# Fitting an antibody Fv to a cold shock domain

The binder covered a largely nonpolar surface of a cold shock domain-containing protein from Actinomycetota. This surface comprised the N-terminal segment, neighbouring strands and a loop near the C-terminus, with an arginine among them.

Target: MGPIGLGVVVGFDEHAGYGTLRDDAGHEIFFHCTAIVDGSRTIETGTRVAFNITPGRRGDDEAGAVTALG

Starting Fv: VH: EVQLQESGPSLVKPSQTLSLTCSVTGDSITRNGWSWIRKFPGNKLEYMGYIYFNGDTYYHPSLKSRISITRDTSKNQYYLQLNSVTTEDTATYYCARNNFDYWGQGTSVTVSS VL: DIVLTQSPATLSVTPGDSVSLSCRASQSVDVVLHWYQQKSHESPRLLIKYANQLESGIPSRFSGSGSGTDFTLSINSVETEDFGMYFCQQLLSNPYTFGGGTKLEIK

Modelled complex:
């Protein structure tokens, strides 16, 4: 697995400010709305994304640099 | 502001080990991934490998037998070690953050007798 | 390894001209392709991410297009500061690879 992952947003809670993406291998990965690169803090379910794995607060991996690919 | 700076020798003899340091300020190397890239004479760029935030590494297959990328998180530095160098390893060496938005200035290394 | 072929190798233009630089991949890299500028004695500078996303701080005269195997970097109205080397890089598959570069030079 390289430093850049690809996936699709499978859930996003706009009120709570976090979501889940599923990578191309089928793993679900948490992300916080502040990880969304365009600064919007929101993203539609079904959006194809690129991301990096980053450490979460408790050592769990989460997605950083979440970038919509169109 | 994130800054990266390469340091190490500018001249290494064939068969020796090339050792370089990347010093990072403005970000922690326990976040993201951290890469080494080199540019050969003639403008050919080669991605050499990375060390990831959890300490995992990736190495270019052609270098796997000779390369080691390590880190010292207390100094916020990561390192390149390339064993058994030849004149074909003469290049400018760069460190970069894995999304490649920040690069060091580069350090020129010549492998020569 | 995924081979990236950049063309032309050299492009000679007058400031004010608009130009296009080509990068072709030996197999699909989806949109996971970045463009870099490198001037003499400088490190590479990221211009375009993911085929068409302009990096913050890069002038809007730069743009990118393409997906799969065929990619283009466009510079609308070249300025004197734009002369130098341009590289594409695929980041879909390890080992990541770069194109051989296009030199943009003054005519």
């Amino acid at each position: 697995m390289g430093p850049i992952g690809l996936g699709v947003v499978v859930g996003f809670d706009e009120h709570a400010g976090y979501g889940t993406l599923r990578d191309d291998a089928g793993h679900e990965i948490f992300f916080h709305c502040t990880a969304i690169v365009d600064g919007s803090r929101t993203i539609e379910t079904g959006t194809r994304v690129a991301f990096n794995i980053t450490p979460g607060r408790r050592g769990d991996d989460e997605a950083g640099a979440v970038t919509a690919l169109g | 502001e994130v800054q990266l700076q390469e340091s190490g020798p500018s001249l290494v003899k064939p068969s020796q080990t090339l050792s370089l340091t990347c010093s990072v300020t403005g970000d922690s190397i326990t976040r993201n991934g951290w890469s080494w890239i080199r540019k050969f004479p003639g403008n050919k760029l080669e991605y050499m490998g990375y060390i990831y935030f959890n300490g995992d590494t990736y190495y270019h297959p052609s270098l796997k037998s000779r390369i080691s990328i390590t880190r010292d998180t207390s100094k916020n530095q990561y390192y390149l070690q390339l064993n058994s160098v030849t004149t074909e390893d003469t290049a400018t060496y760069y460190c970069a953050r894995n999304n490649f938005d920040y690069w060091g200035q580069g350090t020129s290394v010549t492998v020569s007798s | 390894d995924i081979v990236l072929t950049q063309s032309p190798a050299t492009l000679s233009v007058t400031p004010g001209d608009s130009v296009s630089l080509s990068c072709r991949a030996s197999q699909s890299v989806d949109v996971v392709l970045h463009w870099y500028q490198q001037k003499s004695h400088e490190s590479p500078r990221l211009l375009i991410k993911y085929a068409n996303q302009l990096e913050s701080g890069i002038p809007s005269r730069f743009s990118g297009s393409g997906s799969g195997t065929d990619f283009t970097l466009s510079i609308n109205s070249v300025e004197t500061e734009d002369f130098g080397m341009y590289f594409c890089q695929q980041l879909l598959s390890n080992p990541y690879t770069f194109g051989g570069g296009t030199k943009l030079e003054i005519k």

All structures and outcomes described here came from computation, and none from experiment. Numbering is sequential along each chain rather than by an antibody convention. Binder residues carry VH or VL, and residues without a prefix are the target's. Each mutant was built on, and compared with, the template, meaning the best design up to that point.

## VH N99->P

VH N99, in CDR-H3, only grazed the target's N52. Relative to the template, predicted binding was about unchanged with proline, and the swap was not kept. The proline rested against I4, as did VL V32, and VH Y50 gained a hydrogen bond to the G2 backbone, but VH Y52 left P3. These gains and losses may have cancelled.

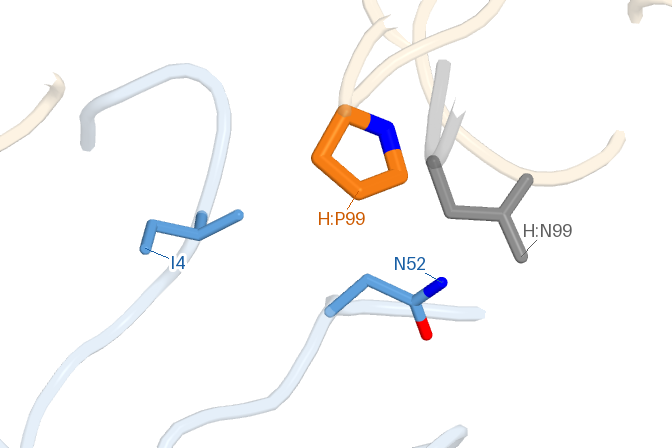
VH N99->P near I4 and N52, with the old side chain in gray, the new one in orange and the target's residues in blue. These views use one predicted model apiece and draw its polar contacts as dashes; the text goes by what most predictions agree on, which may be fewer bonds.

## VL L54->S + VL Y96->T

VL L54, in CDR-L2, had no lasting contact, while VL Y96, in CDR-L3, lay against P3. Predicted binding improved, and this mutant became the template. VL S54 stayed clear of the target and VL T96 still met P3, which gained VH F100 as a neighbour and lost VH Y52. The smaller threonine may have let P3 settle differently between the chains, though neither swap was tested alone.

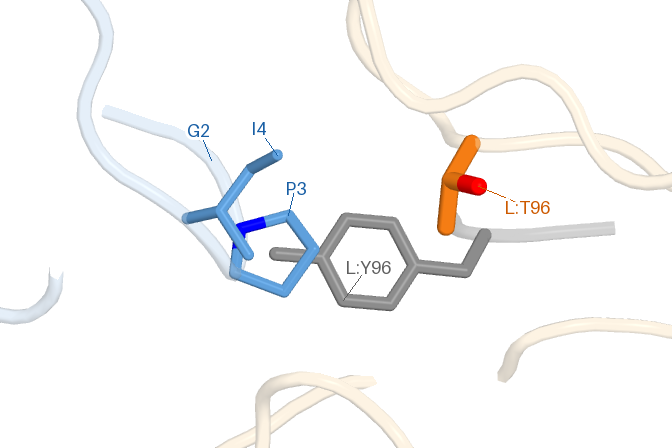
VL Y96->T beside G2, P3 and I4.

## VL L92->I

VL L92, in CDR-L3, brushed L6. With isoleucine introduced, the computed affinity held steady, and the template stayed. The contact remained just as light, suggesting that the branching of the side chain mattered little here.

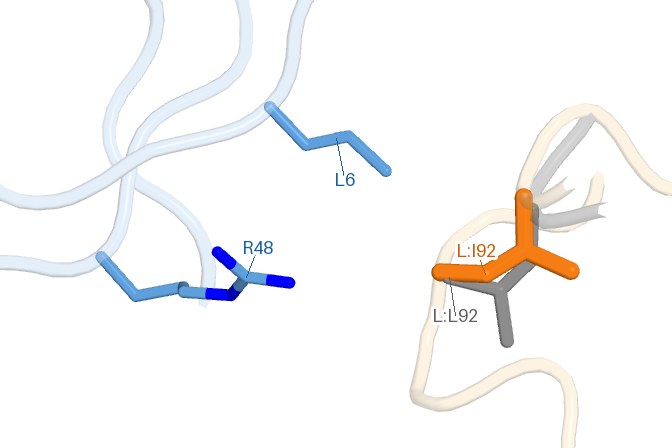
VL L92->I near L6 and R48.

## VL Y50->S + VL L91->F

VL Y50, in CDR-L2, spanned I4, A50, T67 and L69, and VL L91, in CDR-L3, leaned on I4. The mutant was predicted to attach far less firmly and was discarded. It could not be placed reliably on the target. Serine removed a broad aromatic surface while phenylalanine added bulk beside I4, and either could have been responsible.

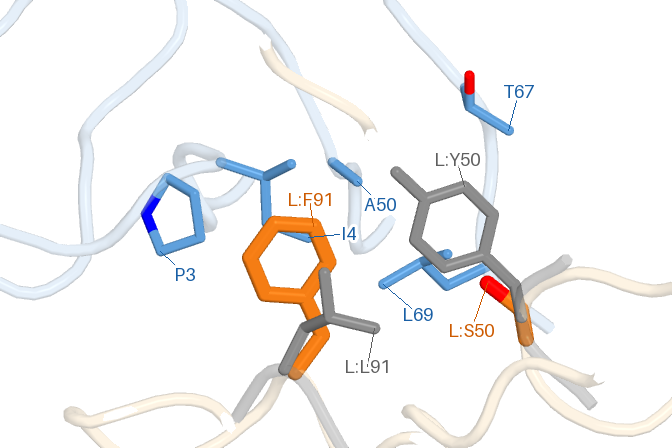
VL Y50->S + VL L91->F, laid onto the template's pose, with P3, I4, A50, T67 and L69.

## VH F100->G + VL L91->F

VH F100, in CDR-H3, sat against P3, and VL L91 against I4. This pair was modelled to associate much less readily than the template and was dropped. VL F91 still reached I4, but the glycine made no steady contact, VH N98 lost P3 and VH Y50 lost G2. Removing the VH ring probably loosened the seat for P3, although VL L91->F had now appeared in two poor mutants and remained a suspect.

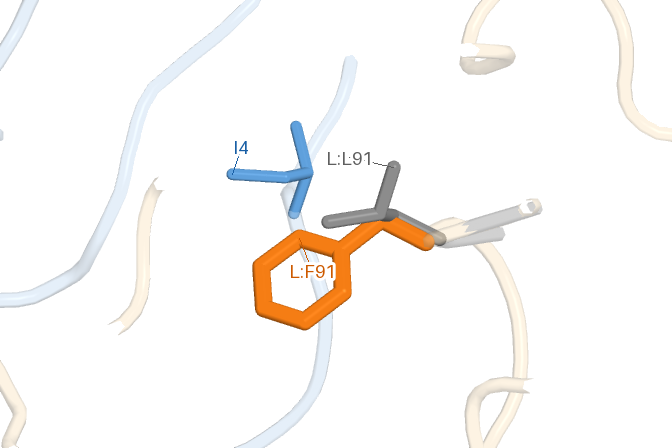
VL L91->F beside I4, with the template laid onto the mutant's pose.

## VH R31->Y + VH Y52->D

VH R31, in CDR-H1, skimmed P55, and VH Y52, in CDR-H2, hydrogen-bonded to the G2 backbone. Predicted binding improved on the template's, and both swaps were carried forward.

VH Y31 lightly touched T54 and P55, VH D52 had no steady contact, and VH Y50 let go of M1, G2 and P3. Meanwhile, VL D30 met L6, VL V32 met I4, and VL L91 formed a backbone-to-backbone hydrogen bond with I4. The pair seemed to let the target's N-terminal segment lie more snugly along VL, so the benefit may have arisen away from the swapped residues.

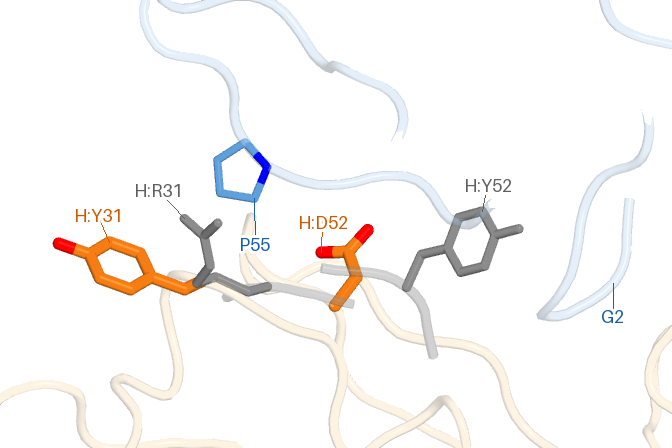
VH R31->Y + VH Y52->D with G2 and P55.

## VL D30->I

VL D30, in CDR-L1, formed a salt bridge with R48 and lay against L6. Binding under this swap was predicted to be severely impaired, so the aspartate stayed. Isoleucine barely reached R48, and the pose shifted: VH Y50 returned to G2 and P3, while VL V32 lost I4, VL L92 lost L6, and the backbone bond between VL L91 and I4 broke. A hydrocarbon cannot pair with arginine's charge, and that pairing had probably held VL in register.

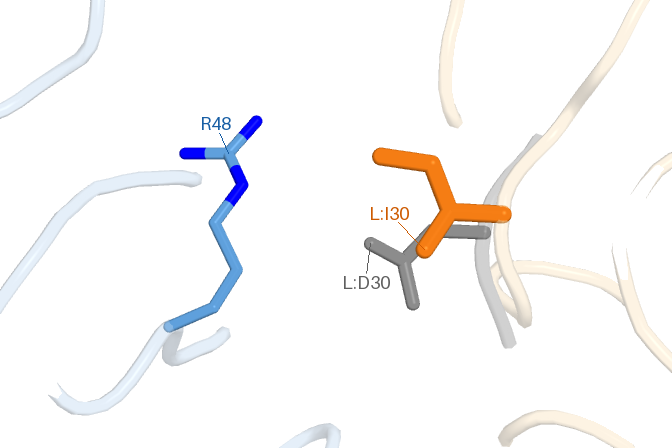
VL D30->I beside R48, with the template laid onto the mutant's pose.

## VL L92->F + VL N94->K

VL L92 touched L6 and bonded through its backbone to that of G2. VL N94, also in CDR-L3, hydrogen-bonded to the M1 backbone and rested on G2. With both swaps introduced, the computed affinity fell, and neither was kept. VL F92 held L6 and VH Y50 picked up M1, but VL K94 only grazed G2 and both hydrogen bonds were gone. The larger side chains may have disturbed the loop's fit along the target's backbone.

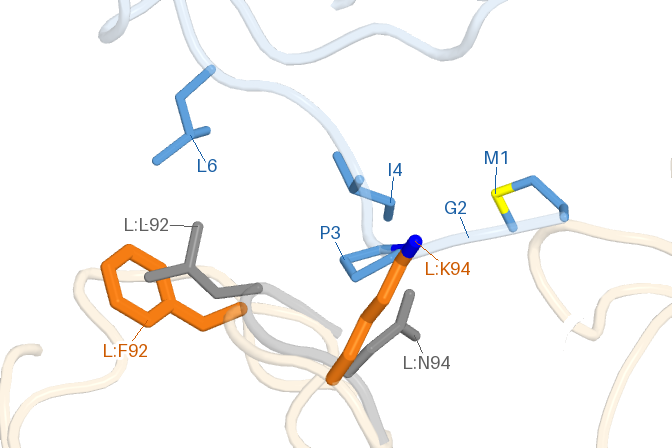
VL L92->F + VL N94->K along M1, G2, P3, I4 and L6.

## VH F53->I + VL N94->F

VH F53, in CDR-H2, covered I53, T54, P55 and D61, while VL N94 held M1 and G2. The mutant was expected to attach about as firmly as the template, which was retained. VH I53 reached only I53 and T54, but VH Y31 closed on P55, VL F94 met P3, and VH Y50 engaged G2. VL D30 lost L6, and VL V32 and VL Y50 lost I4. The new contacts apparently made up for the old, so the hydrogen bond from VL N94 looked replaceable.

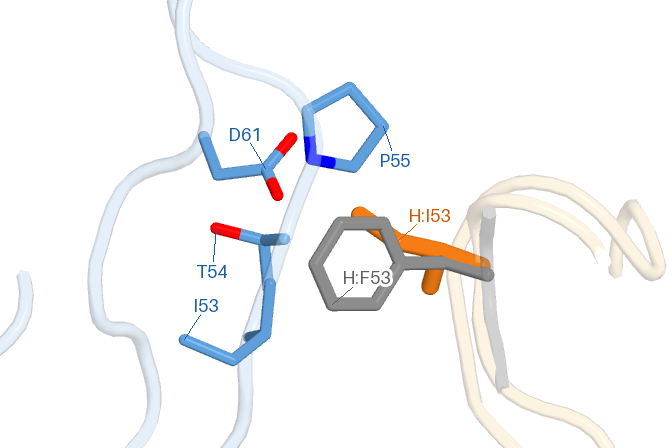
VH F53->I near I53, T54, P55 and D61, with the template laid onto the mutant's pose.

## VL Y50->E

VL Y50 lay across I4, A50, T67 and L69. The glutamate variant was modelled to associate far less readily and was set aside. No dependable pose emerged. Made alone, this swap tied the loss to this position, where a flexible, charged side chain was presumably a poor substitute for a flat ring on a mostly nonpolar patch.

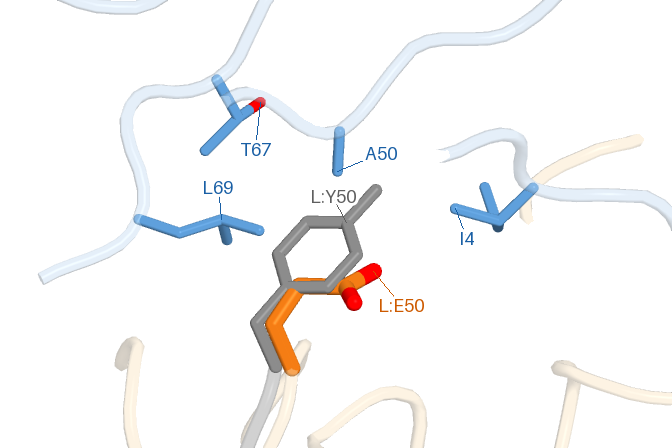
VL Y50->E, laid onto the template's pose, with I4, A50, T67 and L69.

## VH Y31->D + VL Y50->D

VH Y31 made glancing contact with T54 and P55, and VL Y50 occupied its patch between I4 and L69. Against the template, predicted binding deteriorated sharply, and the pair was rejected. Again the binding position was uncertain. Given the glutamate result, an acid at VL 50 could have been enough, so little was learned about VH D31.

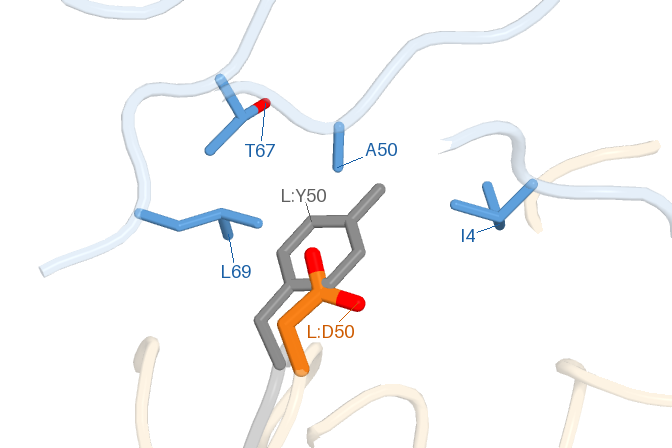
VL Y50->D, laid onto the template's pose, with I4, A50, T67 and L69.

## VH F53->Y + VH N99->Y

VH F53 stretched over I53, T54, P55 and D61, whereas VH N99 had no stable contact. Predicted binding was preserved, and the template did not change. VH Y53 kept only T54 and P55. VH Y99 reached M1, I4 and N52 and hydrogen-bonded to the G2 backbone, and VH Y50 engaged M1 and G2, while VL N94 slipped off G2. As with proline at VH 99, new contacts brought no net gain, perhaps because others were given up.

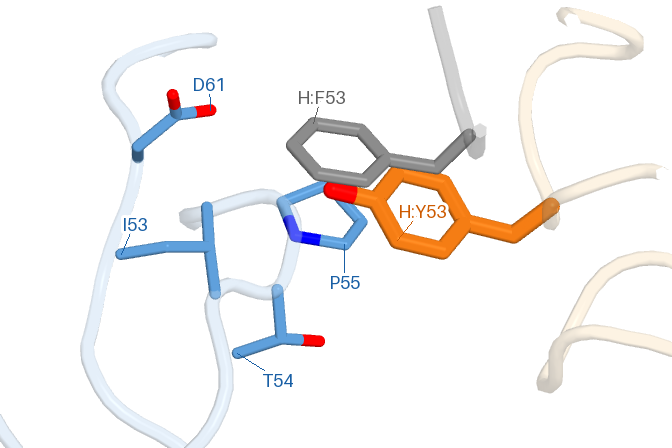
VH F53->Y near I53, T54, P55 and D61.

## VL Q53->F + VL T96->I

VL Q53, in CDR-L2, hydrogen-bonded to the A68 backbone, and VL T96 touched P3. With these swaps, the computed affinity dropped, and they went no further. VL F53 merely brushed A68 and L69, VL I96 kept P3, and VL N94 lost G2. Phenylalanine's side chain cannot replace glutamine's hydrogen bond, a plausible cause, though the isoleucine may have contributed.

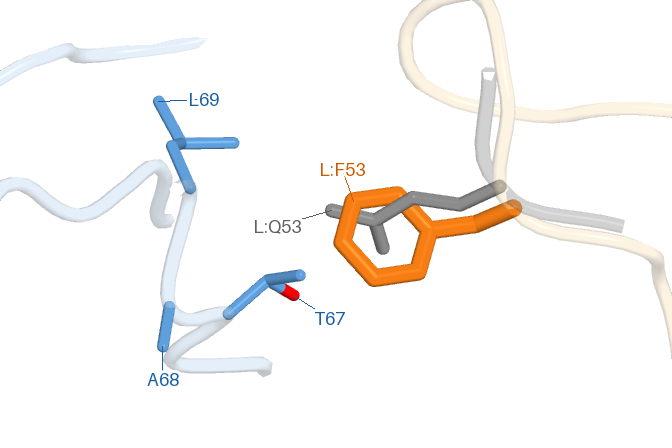
VL Q53->F beside T67, A68 and L69.

## VL Y50->W + VL T96->L

VL Y50 linked I4 with A50, T67 and L69, and VL T96 sat beside P3. The mutant was predicted to attach much less firmly and was not adopted. Tryptophan kept A50, T67 and L69 but missed I4, and VL L96 made no steady contact. VH Y50 gained M1, but the backbone bond between VL L91 and I4 disappeared. Either larger side chain might have pushed the N-terminal segment out of place, so an aromatic ring at VL 50 was no guarantee of fit.

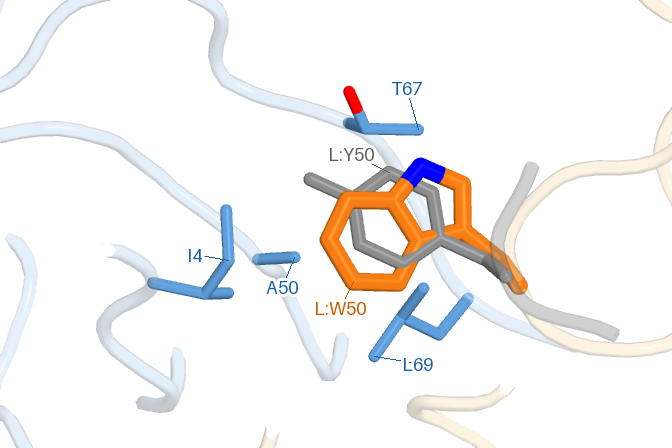
VL Y50->W with I4, A50, T67 and L69.

## VH G33->A

VH G33, in CDR-H1, had no persistent contact with the target. The alanine variant was modelled to associate more readily and became the template. Alanine made no steady contact either, but VH Y31 now rested fully on P55 and VL L91 reached P3. The effect was probably indirect: alanine permits fewer backbone conformations than glycine and may have steadied the loop.

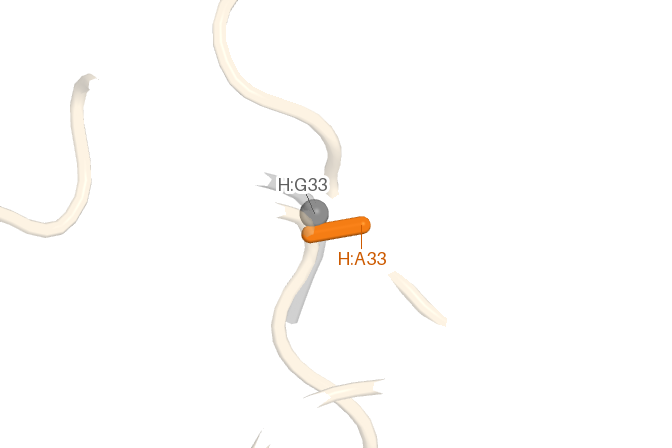
VH G33->A, with no target residue close enough to be drawn.

## VH F53->Y + VL Q53->N

VH F53 lay on I53, T54 and P55, and VL Q53 bonded to the A68 backbone. Predicted binding deteriorated relative to the template, which stayed in place. VH Y53 kept those contacts and added a hydrogen bond to D61, but VL N53, a methylene shorter than glutamine, only skimmed T67 and A68. Since tyrosine at VH 53 had been tolerated in another pair, the lost bond to A68 was the likelier cause.

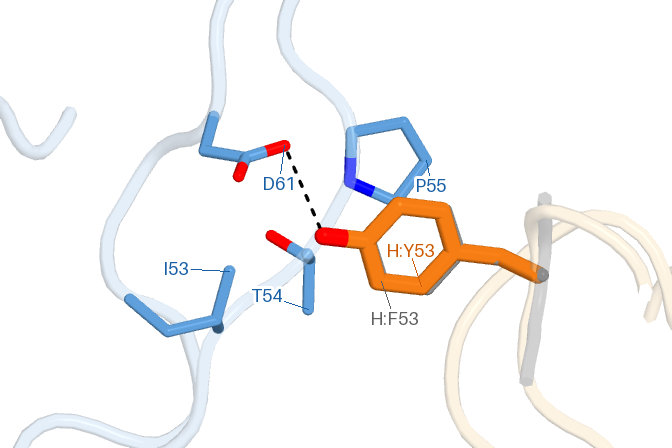
VH F53->Y beside I53, T54, P55 and D61.

## VH Y31->W + VH F53->D

VH Y31 rested on P55, and VH F53 on I53, T54 and P55. Binding was predicted to be impaired, and neither swap was kept. VH W31 had no steady contact and VH D53 just grazed T54 and P55. Farther away, VL L91 and VL T96 lost P3, and VL L92 lost its backbone bond to G2. Weakening the nonpolar cover around P55 may have loosened the whole interface, though the two swaps could not be separated.

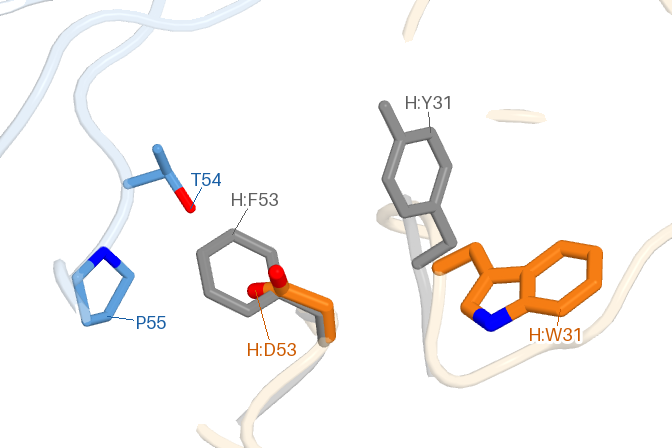
VH Y31->W + VH F53->D near T54 and P55, with the template laid onto the mutant's pose.

## The final design

The best design carried VH R31->Y + VH G33->A + VH Y52->D + VL L54->S + VL Y96->T. It was predicted to bind far better than the starting Fv, with a confidently modelled interface.

Final Fv: VH: EVQLQESGPSLVKPSQTLSLTCSVTGDSITYNAWSWIRKFPGNKLEYMGYIDFNGDTYYHPSLKSRISITRDTSKNQYYLQLNSVTTEDTATYYCARNNFDYWGQGTSVTVSS VL: DIVLTQSPATLSVTPGDSVSLSCRASQSVDVVLHWYQQKSHESPRLLIKYANQSESGIPSRFSGSGSGTDFTLSINSVETEDFGMYFCQQLLSNPTTFGGGTKLEIK

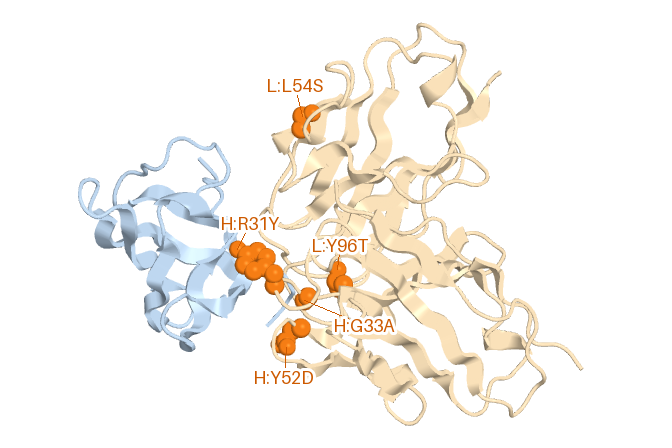
The final complex, with the target in pale blue, the binder in pale orange and side chains that differ from the start as orange spheres.

## What this target wanted from a binder

The predictions most clearly favored two anchors: tyrosine at VL 50, lying across I4, A50, T67 and L69, and aspartate at VL 30, paired with R48. They also favored glutamine at VL 53, long enough to hydrogen-bond to the A68 backbone.

Along the N-terminal segment, the preferred side chains were modest in size. VL V32, VL L91 and VL L92 covered P3, I4 and L6, with backbone bonds from VL L91 to I4 and from VL L92 to G2. VL N94 held M1 and G2, and VL T96 met P3. Around I53 to P55, the predictions favored VH Y31 and a hydrophobic or aromatic residue at VH 53, with alanine at VH 33 as indirect support.

The clearest things to avoid were an acid at VL 50 and loss of the charge at VL 30. Evidence from paired swaps also argued against serine or tryptophan at VL 50, extra bulk at VL 91 or VL 96, glycine at VH 100 and aspartate at VH 53. Added contacts often brought no predicted gain, and the favored designs kept both anchors while seating the target's N-terminal segment against CDR-L3.